The target is V-type ATP synthase subunit F from Listeria: MKIVLNKCYGGFELSLVAEFRLCQLKGVNSHDYDFDVYSKEDRADPDLIATIEELGKAANGNYSNLKIVEIPDGSDFIIIDYDGKESVICGTDLGEA

The starting binder is an antibody Fv: VH: QVQLVQSGAEVKKPGASVKVSCKASGYSSRPYEMNWMRQAPGQGLEWMGWIINKEGYPKYADKFQGRVTFTLDTSISTAYMELSRLRSDDTAVYYCARDNPDILIPAYWGQGTLVTVSS VL: DVVMTQSPLSLPVTLGQPASISCRSSQSLVTSSGVTILHWYLQKPGQSPQLLIYKASNRYSGVPDRFSGSGSGTDFTLKISRVEAEDVGVYYCMQPLGLPYTFGQGTKLEIK

Structure prediction before any mutation:
């Protein structure tokens, strides 16, 4: 399964372009959808993954560097945050990706 | 009611650039997607890309990447499309099309700008 | 690129009779959330395109109820239950699910 992490100091943030594209893919109004950075489901959302793949660096908020990280399917995982730079810990330790 | 008014028709020589303006009126300050489309004479519609109002990053169709630039002047509610290194097959009517922000679908279209590229 | 294929490309219709336009996409237009992202536009002679149907089956504001859309996945249909003179023009299906946005070739509806 794929998840999105921020790989620089500055915290996870989607650009305005990414937020609009994510809402388009979900078929919802941008004012009716709030991306929850603390939600595991939102971090693994296939629409988010498609948005990041499609937009590349344009998906980054001002101080973010968003990357797709693969973990084993069906893994339980924890996102570790150090000053906005993130890693992942799962059933096998894959948090270095 | 949103109205989009585009700049007038232009005649250009091959190798030149053209800049088409699209002025929005009668609309709210909400963020929206401004699309650019074109339609060659007697042909169908072709998407060129979009720009998000305010500080959005422009997205260009690969076919136009490197030749097209979208910009905004938010102080006058105007979007611009500039196409460089024109060739005869760039002859088309160019449209701006704005999203309806409630459904995120291009719903408001400018009247079109004919750009003729002739040697 | 997602290829959009319309059929027929030319559609002569007698006033008051039904019309049907087919659109096929080269990829599914259903999102992971189950939303179908296909739209229909009409371009009347000498005019800009206007939105008719969005998300396969929803009529846009001001569109008469004789227009209906249906379909899912890769096969879509626009129907006009009783064609009126004002329905003349070119009909386009469009998908914005994949980038670039792509249109069908257009179907020119004419009154016989």
């Amino acid at each position: 399964m794929k998840i999105v992490l921020n790989k620089c100091y500055g915290g996870f943030e989607l650009s305005l372009v990414a937020e609009f594209r994510l809402c388009q893919l979900k078929g919802v109004n941008s004012h009716d959808y709030d991306f929850d950075v603390y939600s595991k489901e939102d971090r693994a959302d296939p629409d988010l993954i498609a948005t990041i793949e499609e937009l590349g660096k344009a998906a980054n908020g001002n101080y973010s560097n968003l990357k797709i990280v693969e973990i084993p399917d069906g893994s339980d995982f924890i996102i570790i945050d150090y000053d906005g730079k993130e890693s992942v810990i799962c059933g096998t330790d894959l948090g270095e990706a | 009611q949103v109205q989009l008014v585009q700049s007038g028709a232009e005649v250009k020589k091959p190798g030149a650039s053209v800049k088409v303006s699209c002025k929005a009126s009668g609309y709210s300050s909400r963020p929206y997607e401004m699309n650019w489309m074109r339609q060659a004479p007697g042909q169908g519609l072709e998407w060129m890309g979009w720009i998000i109002n305010k500080e959005g990053y422009p997205k260009y169709a690969d076919k136009f990447q490197g030749r097209v630039t979208f910009t905004l002047d938010t102080s006058i509610s105007t979007a611009y499309m500039e196409l460089s290194r024109l060739r005869s097959d760039d002859t088309a009517v160019y449209y701006c099309a704005r999203d309806n922000p409630d459904i995120l679908i291009p719903a408001y279209w400018g009247q079109g700008t004919l750009v003729t590229v002739s040697s | 690129d997602v290829v959009m294929t319309q059929s027929p490309l030319s559609l002569p219709v007698t006033l008051g009779q039904p019309a049907s336009i087919s659109c096929r996409s080269s990829q599914s237009l259903v999102t992971s959330s189950g939303v179908t992202i296909l739209h229909w536009y009409l371009q009347k002679p000498g005019q800009s395109p206007q939105l008719l149907i969005y998300k396969a089956s929803n009529r846009y504001s001001g569109v008469p109820d004789r227009f209906s859309g249906s379909g899912s996945g890769t096969d879509f249909t626009l129907k006009i239950s009783r064609v009126e003179a004002e329905d003349v023009g070119v009909y386009y299906c469009m998908q914005p699910l994949g980038l670039p946005y792509t249109f069908g070739q257009g179907t020119k509806l004419e009154i016989k």

Binder residues carry HC or LC for heavy or light chain, and unprefixed residues are the target's. Numbering runs sequentially along each chain, with no antibody scheme. Every structure and every shift in binding here is computed, not measured.

The site centres on a helical stretch from L16 to K26 and the loop after it, G27 to N29, with D47, E54 and A58 at the edges. The heavy chain covers hydrophobic L16, V17 and F20, the light chain meets R21, L25 and G27, and both hydrogen-bond to Q24. Each trial is built on the best design so far, the reference, and compared with it.

Trial 1, HC Y57N/LC I37Y, is predicted to bind worse. In the reference, HC Y57 rests against A58, while LC I37 only grazes Q24 and G27. The variant has no reliable pose, so lost packing at one position and crowding at the other both remain possible.

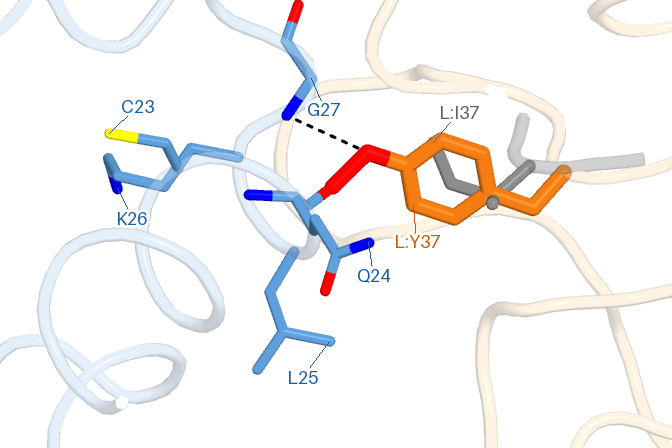
LC I37Y beside target C23 to G27, with the old side chain gray, the new one orange and the target's residues blue. Here and below, any dashes link polar atoms that lie close in one sampled model; the text goes by what most predictions agree on, which may be fewer bonds.

With HC D102N/LC T31Y in trial 2, predicted affinity falls. HC D102 binds N29 through its backbone, which asparagine could also do. LC T31 both touches L25 and hydrogen-bonds to its backbone, a close fit that tyrosine would probably struggle to copy, but the new complex is too uncertain to confirm this.

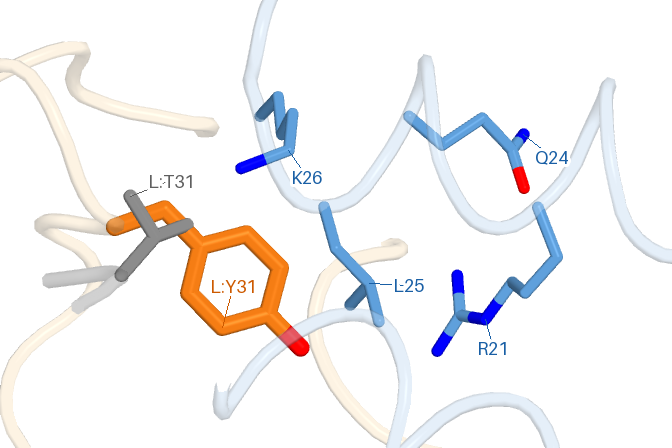
LC T31Y with target R21, Q24, L25 and K26.

Trial 3 makes the single change LC V35W and underperforms in silico. The valine lies against G27, where the lack of a side chain lets it approach the target's backbone. An indole may simply be too large there, although no dependable pose shows it.

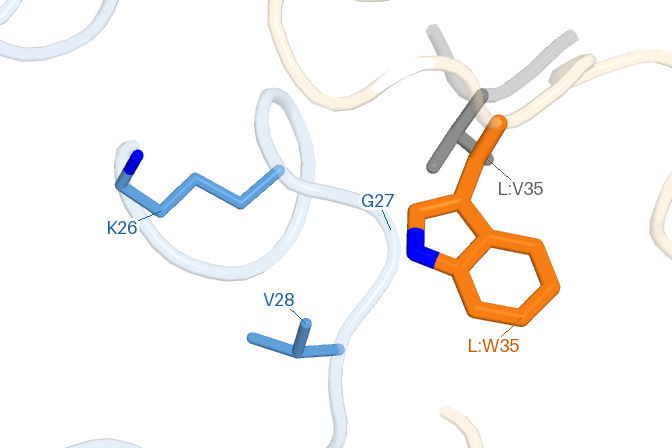
LC V35W next to target K26, G27 and V28.

In trial 4, HC Y32R/HC Y57N leaves predicted binding about level, and the reference stays. HC 32 trades a faint contact with F20 for one with L16, and HC N57 scarcely reaches A58. Elsewhere, HC R30 leaves H31, HC I52 leaves L16 and HC E33 loses its bond to Q24. Since HC Y57N is tolerated here, suspicion for trial 1 shifts toward LC I37Y.

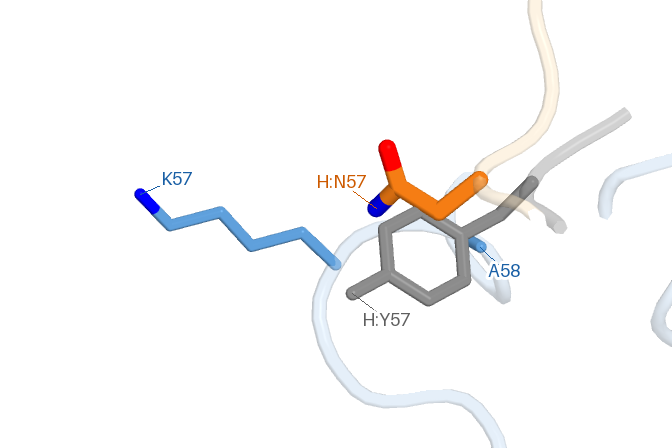
HC Y57N near target K57 and A58, with the old binder laid onto the new pose.

Trial 5, HC W50V/HC D99Y, is less likely to bind, by the model. It removes a broad ring from V17 and adds one where a short aspartate just reaches Q24. Uncovering a hydrophobic residue or crowding a polar one could each be costly, and the variant cannot be placed well enough to tell.

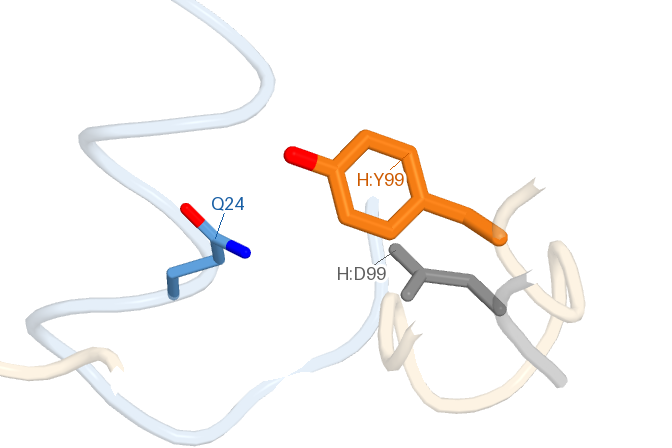
HC D99Y and target Q24.

LC K55F, in trial 6, is predicted to diminish binding. The lysine lies along G27 and hydrogen-bonds to its backbone. Phenylalanine has no donor, and a rigid nonpolar ring plausibly suits this exposed backbone poorly, though its position is unresolved.

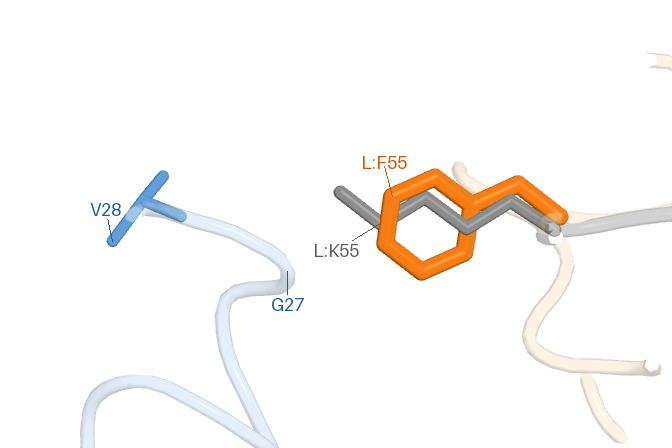
LC K55F by target G27 and V28, with the variant laid onto the earlier design's pose.

Trial 7 combines LC S32R/LC V35S, and predicted affinity falls. LC S32 hydrogen-bonds to D47, and LC V35 covers G27. Arginine complements an aspartate in charge but may be too long for a gap that serine spans, while serine at LC 35 offers less packing surface. No trustworthy pose tests either idea.

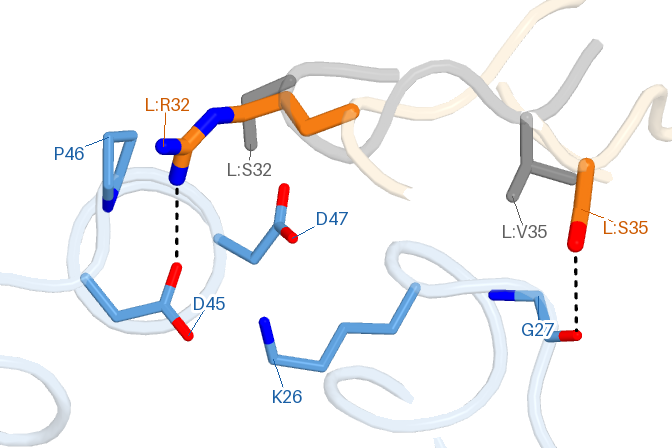
LC S32R/LC V35S with target K26, G27, D45, P46 and D47.

HC I52D, trial 8, is predicted to bind worse. The isoleucine sits on L16, V17 and F20 together. The variant's placement is uncertain, but burying a carboxylate against three hydrophobic side chains would mean shedding water with no polar partner in return.

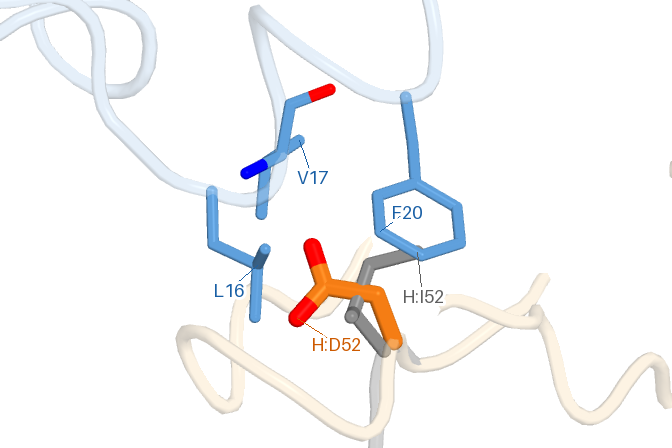
HC I52D at target L16, V17 and F20, with the variant laid onto the earlier design's pose.

Trial 9, HC P31N/HC G56M, performs about the same in silico and is not kept. HC 31 gives up packing against F20 for a glancing contact with S30, and HC M56 finds no steady partner where glycine had brushed V17. The same three neighbouring contacts go as in trial 4, suggesting that the starting design depends little on them.

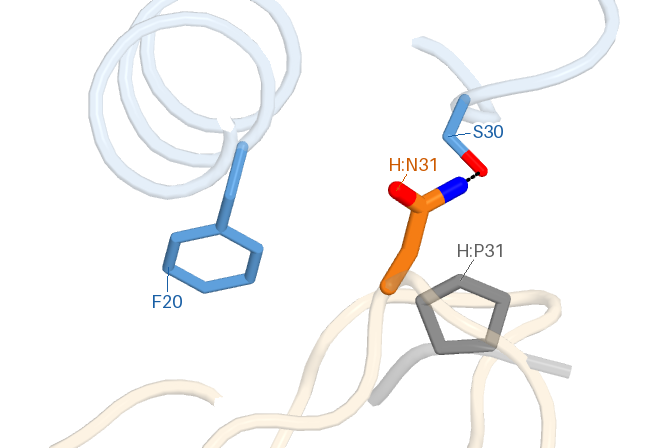
HC P31N with target F20 and S30.

With LC I37L/LC P96L in trial 10, predicted affinity rises sharply, and this becomes the reference. LC L37 packs against L25, where isoleucine had only skimmed Q24 and G27. LC 96 keeps its backbone bond to R21. New hydrogen bonds join the HC L104 backbone to Q24, the LC S32 backbone to D47, and LC S33 to K26, while HC D102 loses its bond to N29 and LC K55 its hold on G27.

This looks like a resettling of the interface, perhaps because leucine branches farther from the backbone than isoleucine, or because removing proline relaxes CDR-L3. The two changes cannot be credited separately.

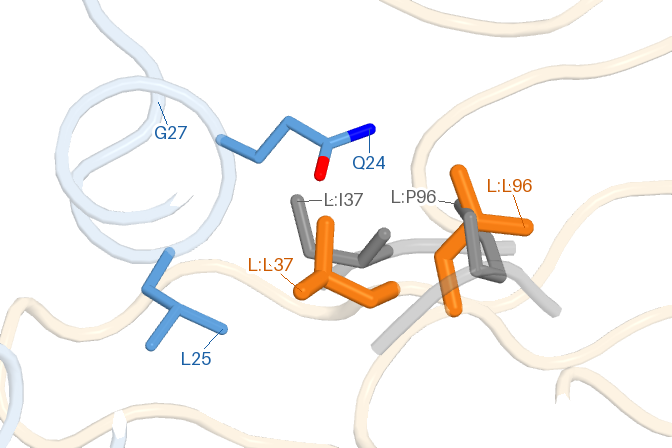
LC I37L/LC P96L with target Q24, L25 and G27.

Trial 11 adds HC I52F, which is predicted to boost binding and is carried forward. Phenylalanine meets the same L16, V17 and F20, and the gain comes despite LC Y101 losing its bond to Q24. The larger ring probably covers the hydrophobic patch more fully, which also fits the poor result with aspartate.

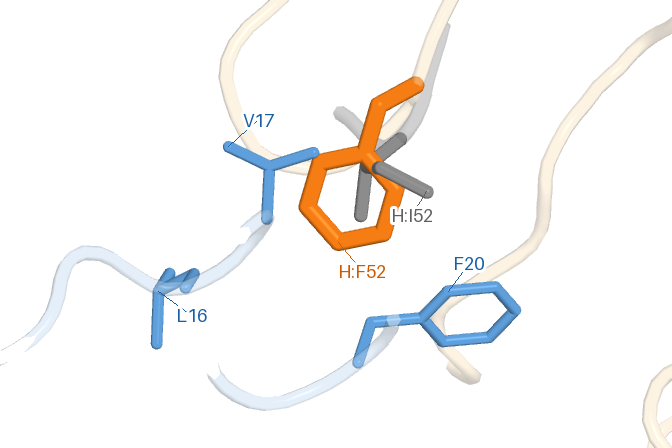
HC I52F against target L16, V17 and F20.

In trial 12, HC L104Q/LC S32A outperforms the reference in silico and replaces it. HC Q104 gives up leucine's packing against C23 but still lies on F20 and Q24, keeps the backbone bond to Q24, and adds a hydrogen bond to the backbone of V28. Glutamine seems suited to this border, with methylenes for the helix and an amide for the loop. LC A32 loses the serine's bonds to D45 and D47 while retaining its contact with P46 and its backbone bond to D47. Either change, or both, may supply the gain.

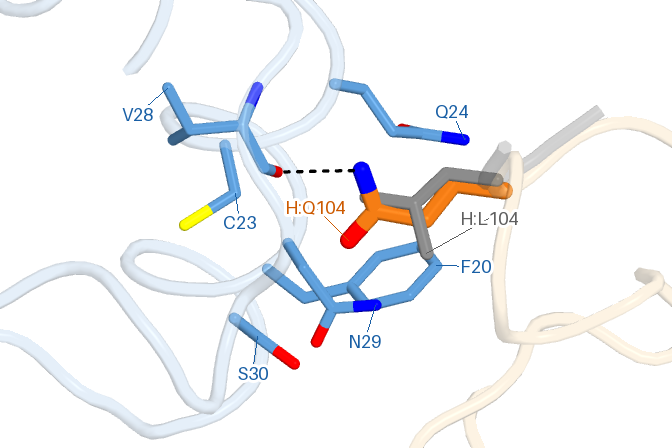
HC L104Q among target F20, C23, Q24 and V28 to S30.

Trial 13, HC D102S/LC G98E, makes little difference to predicted affinity, so the reference stands. HC 102 remains at the fringe of N29, and LC 98 at the fringe of R21 and E54, where the glutamate makes no firm pairing with the arginine. HC Q104 gains a bond to the S30 backbone without evident benefit.

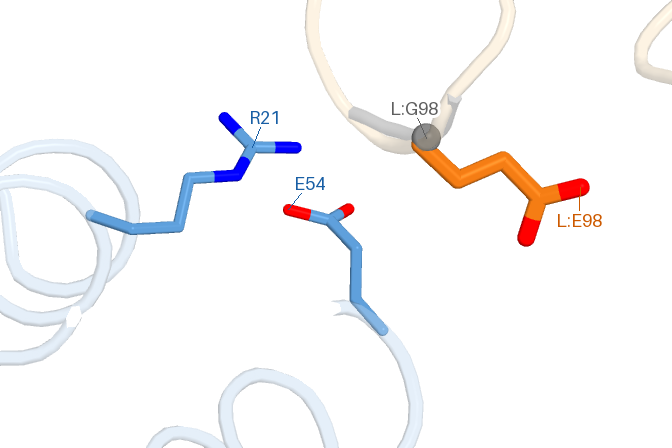
LC G98E near target R21 and E54.

HC S28T/HC D99T, in trial 14, is predicted to bind about as well and is set aside. Neither residue at HC 28 engages the target steadily. HC D99 is marginally in touch with F20 and Q24, and threonine with F20 alone, so these modest changes have little to disturb.

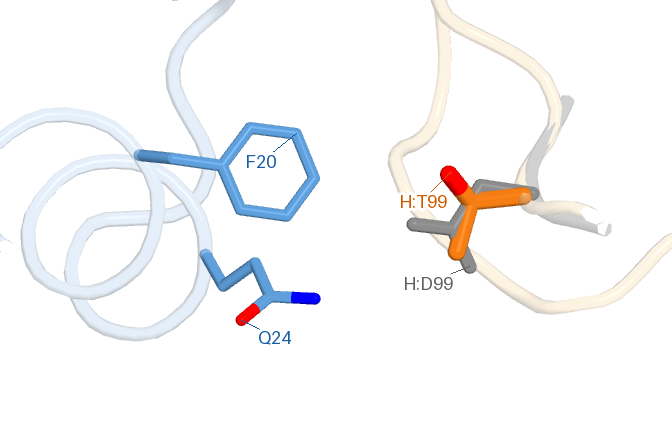
HC D99T with target F20 and Q24.

Trial 15 makes LC L96E, and predicted affinity holds steady, leaving leucine in place. The backbone bond to R21 survives, HC Q104 picks up the S30 backbone, and LC S33 loses its bond to K26. That such different side chains fare alike suggests LC 96 works mainly through its main chain.

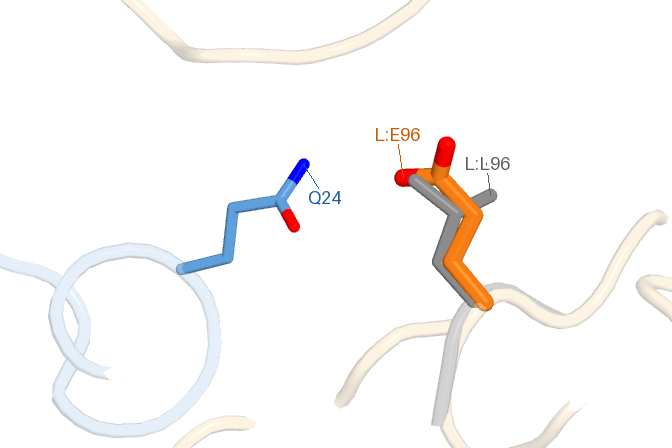
LC L96E and target Q24.

Trial 16, LC S33Y/LC V35H, is predicted to bind far worse. LC S33 hydrogen-bonds to K26 and D47 and also holds D47 through its backbone, whereas tyrosine keeps only the packing against K26. LC H35 preserves valine's contacts with K26 and G27 and adds a bond to the K26 backbone, while LC K55 and LC Y101 regain their bonds to G27 and Q24. These gains apparently cannot replace the serine's network, though histidine may carry a cost of its own.

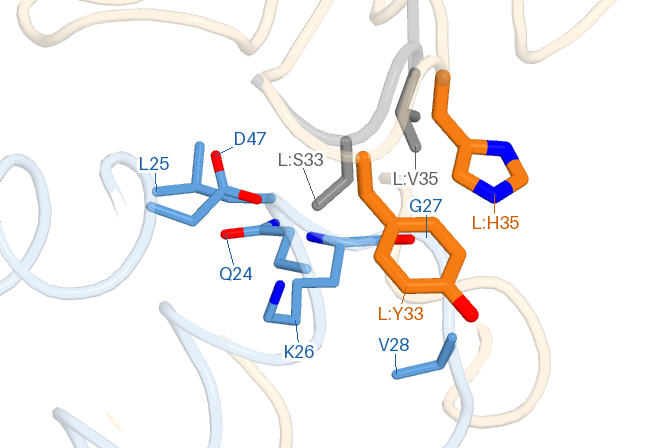
LC S33Y/LC V35H with target Q24 to V28 and D47.

With HC P31W/LC K55Y in trial 17, predicted affinity falls steeply. HC P31 rests on F20 and LC K55 just reaches G27, but neither aromatic replacement makes a steady contact. HC Q104 gains bonds to S30 and stops packing against Q24. Losing the proline was tolerated in trial 9, so the contacts do not fully explain a drop this large.

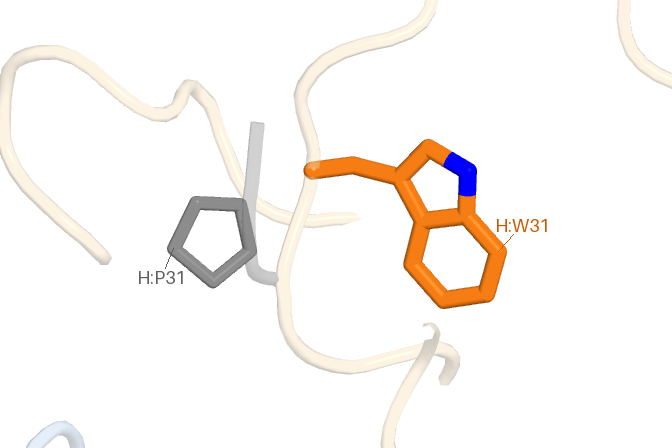
HC P31W, with the old binder laid onto the new pose and no target residue close enough to be drawn.

The best design overall is that of trial 12, which carries HC I52F/HC L104Q and LC S32A/LC I37L/LC P96L. It is predicted to bind far better than the start, with a confidently modelled interface.

Its sequence is: VH: QVQLVQSGAEVKKPGASVKVSCKASGYSSRPYEMNWMRQAPGQGLEWMGWIFNKEGYPKYADKFQGRVTFTLDTSISTAYMELSRLRSDDTAVYYCARDNPDIQIPAYWGQGTLVTVSS VL: DVVMTQSPLSLPVTLGQPASISCRSSQSLVTASGVTLLHWYLQKPGQSPQLLIYKASNRYSGVPDRFSGSGSGTDFTLKISRVEAEDVGVYYCMQLLGLPYTFGQGTKLEIK

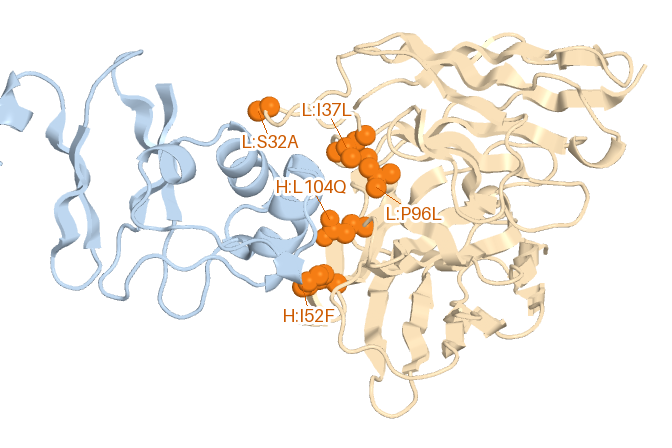
The whole final complex, with the target pale blue, the binder pale orange and the side chains that differ from the start as orange spheres.

On the heavy chain, the predictions favor hydrophobic cover for L16, V17 and F20, with phenylalanine at HC 52 supported by HC W50 and HC Y57. Around that patch, HC E55 bonds to the backbone of L16 and V17, and HC E33 to Q24. HC 104 appears to suit a side chain that can both pack against F20 and Q24 and hydrogen-bond to the adjoining loop.

On the light chain, they favor compact residues along CDR-L1: LC T31 and LC L37 at L25, a small residue at LC 32 against P46, serine at LC 33 between K26 and D47, and valine at LC 35 over K26 and G27. R21 is held by the backbones of LC 96 and LC 97 and by LC Y101. The things to avoid are a carboxylate at HC 52 and aromatic rings at LC 35 or LC 55. Tyrosine at LC 31, LC 33 or LC 37 also looks unfavorable, though that evidence comes only from paired changes.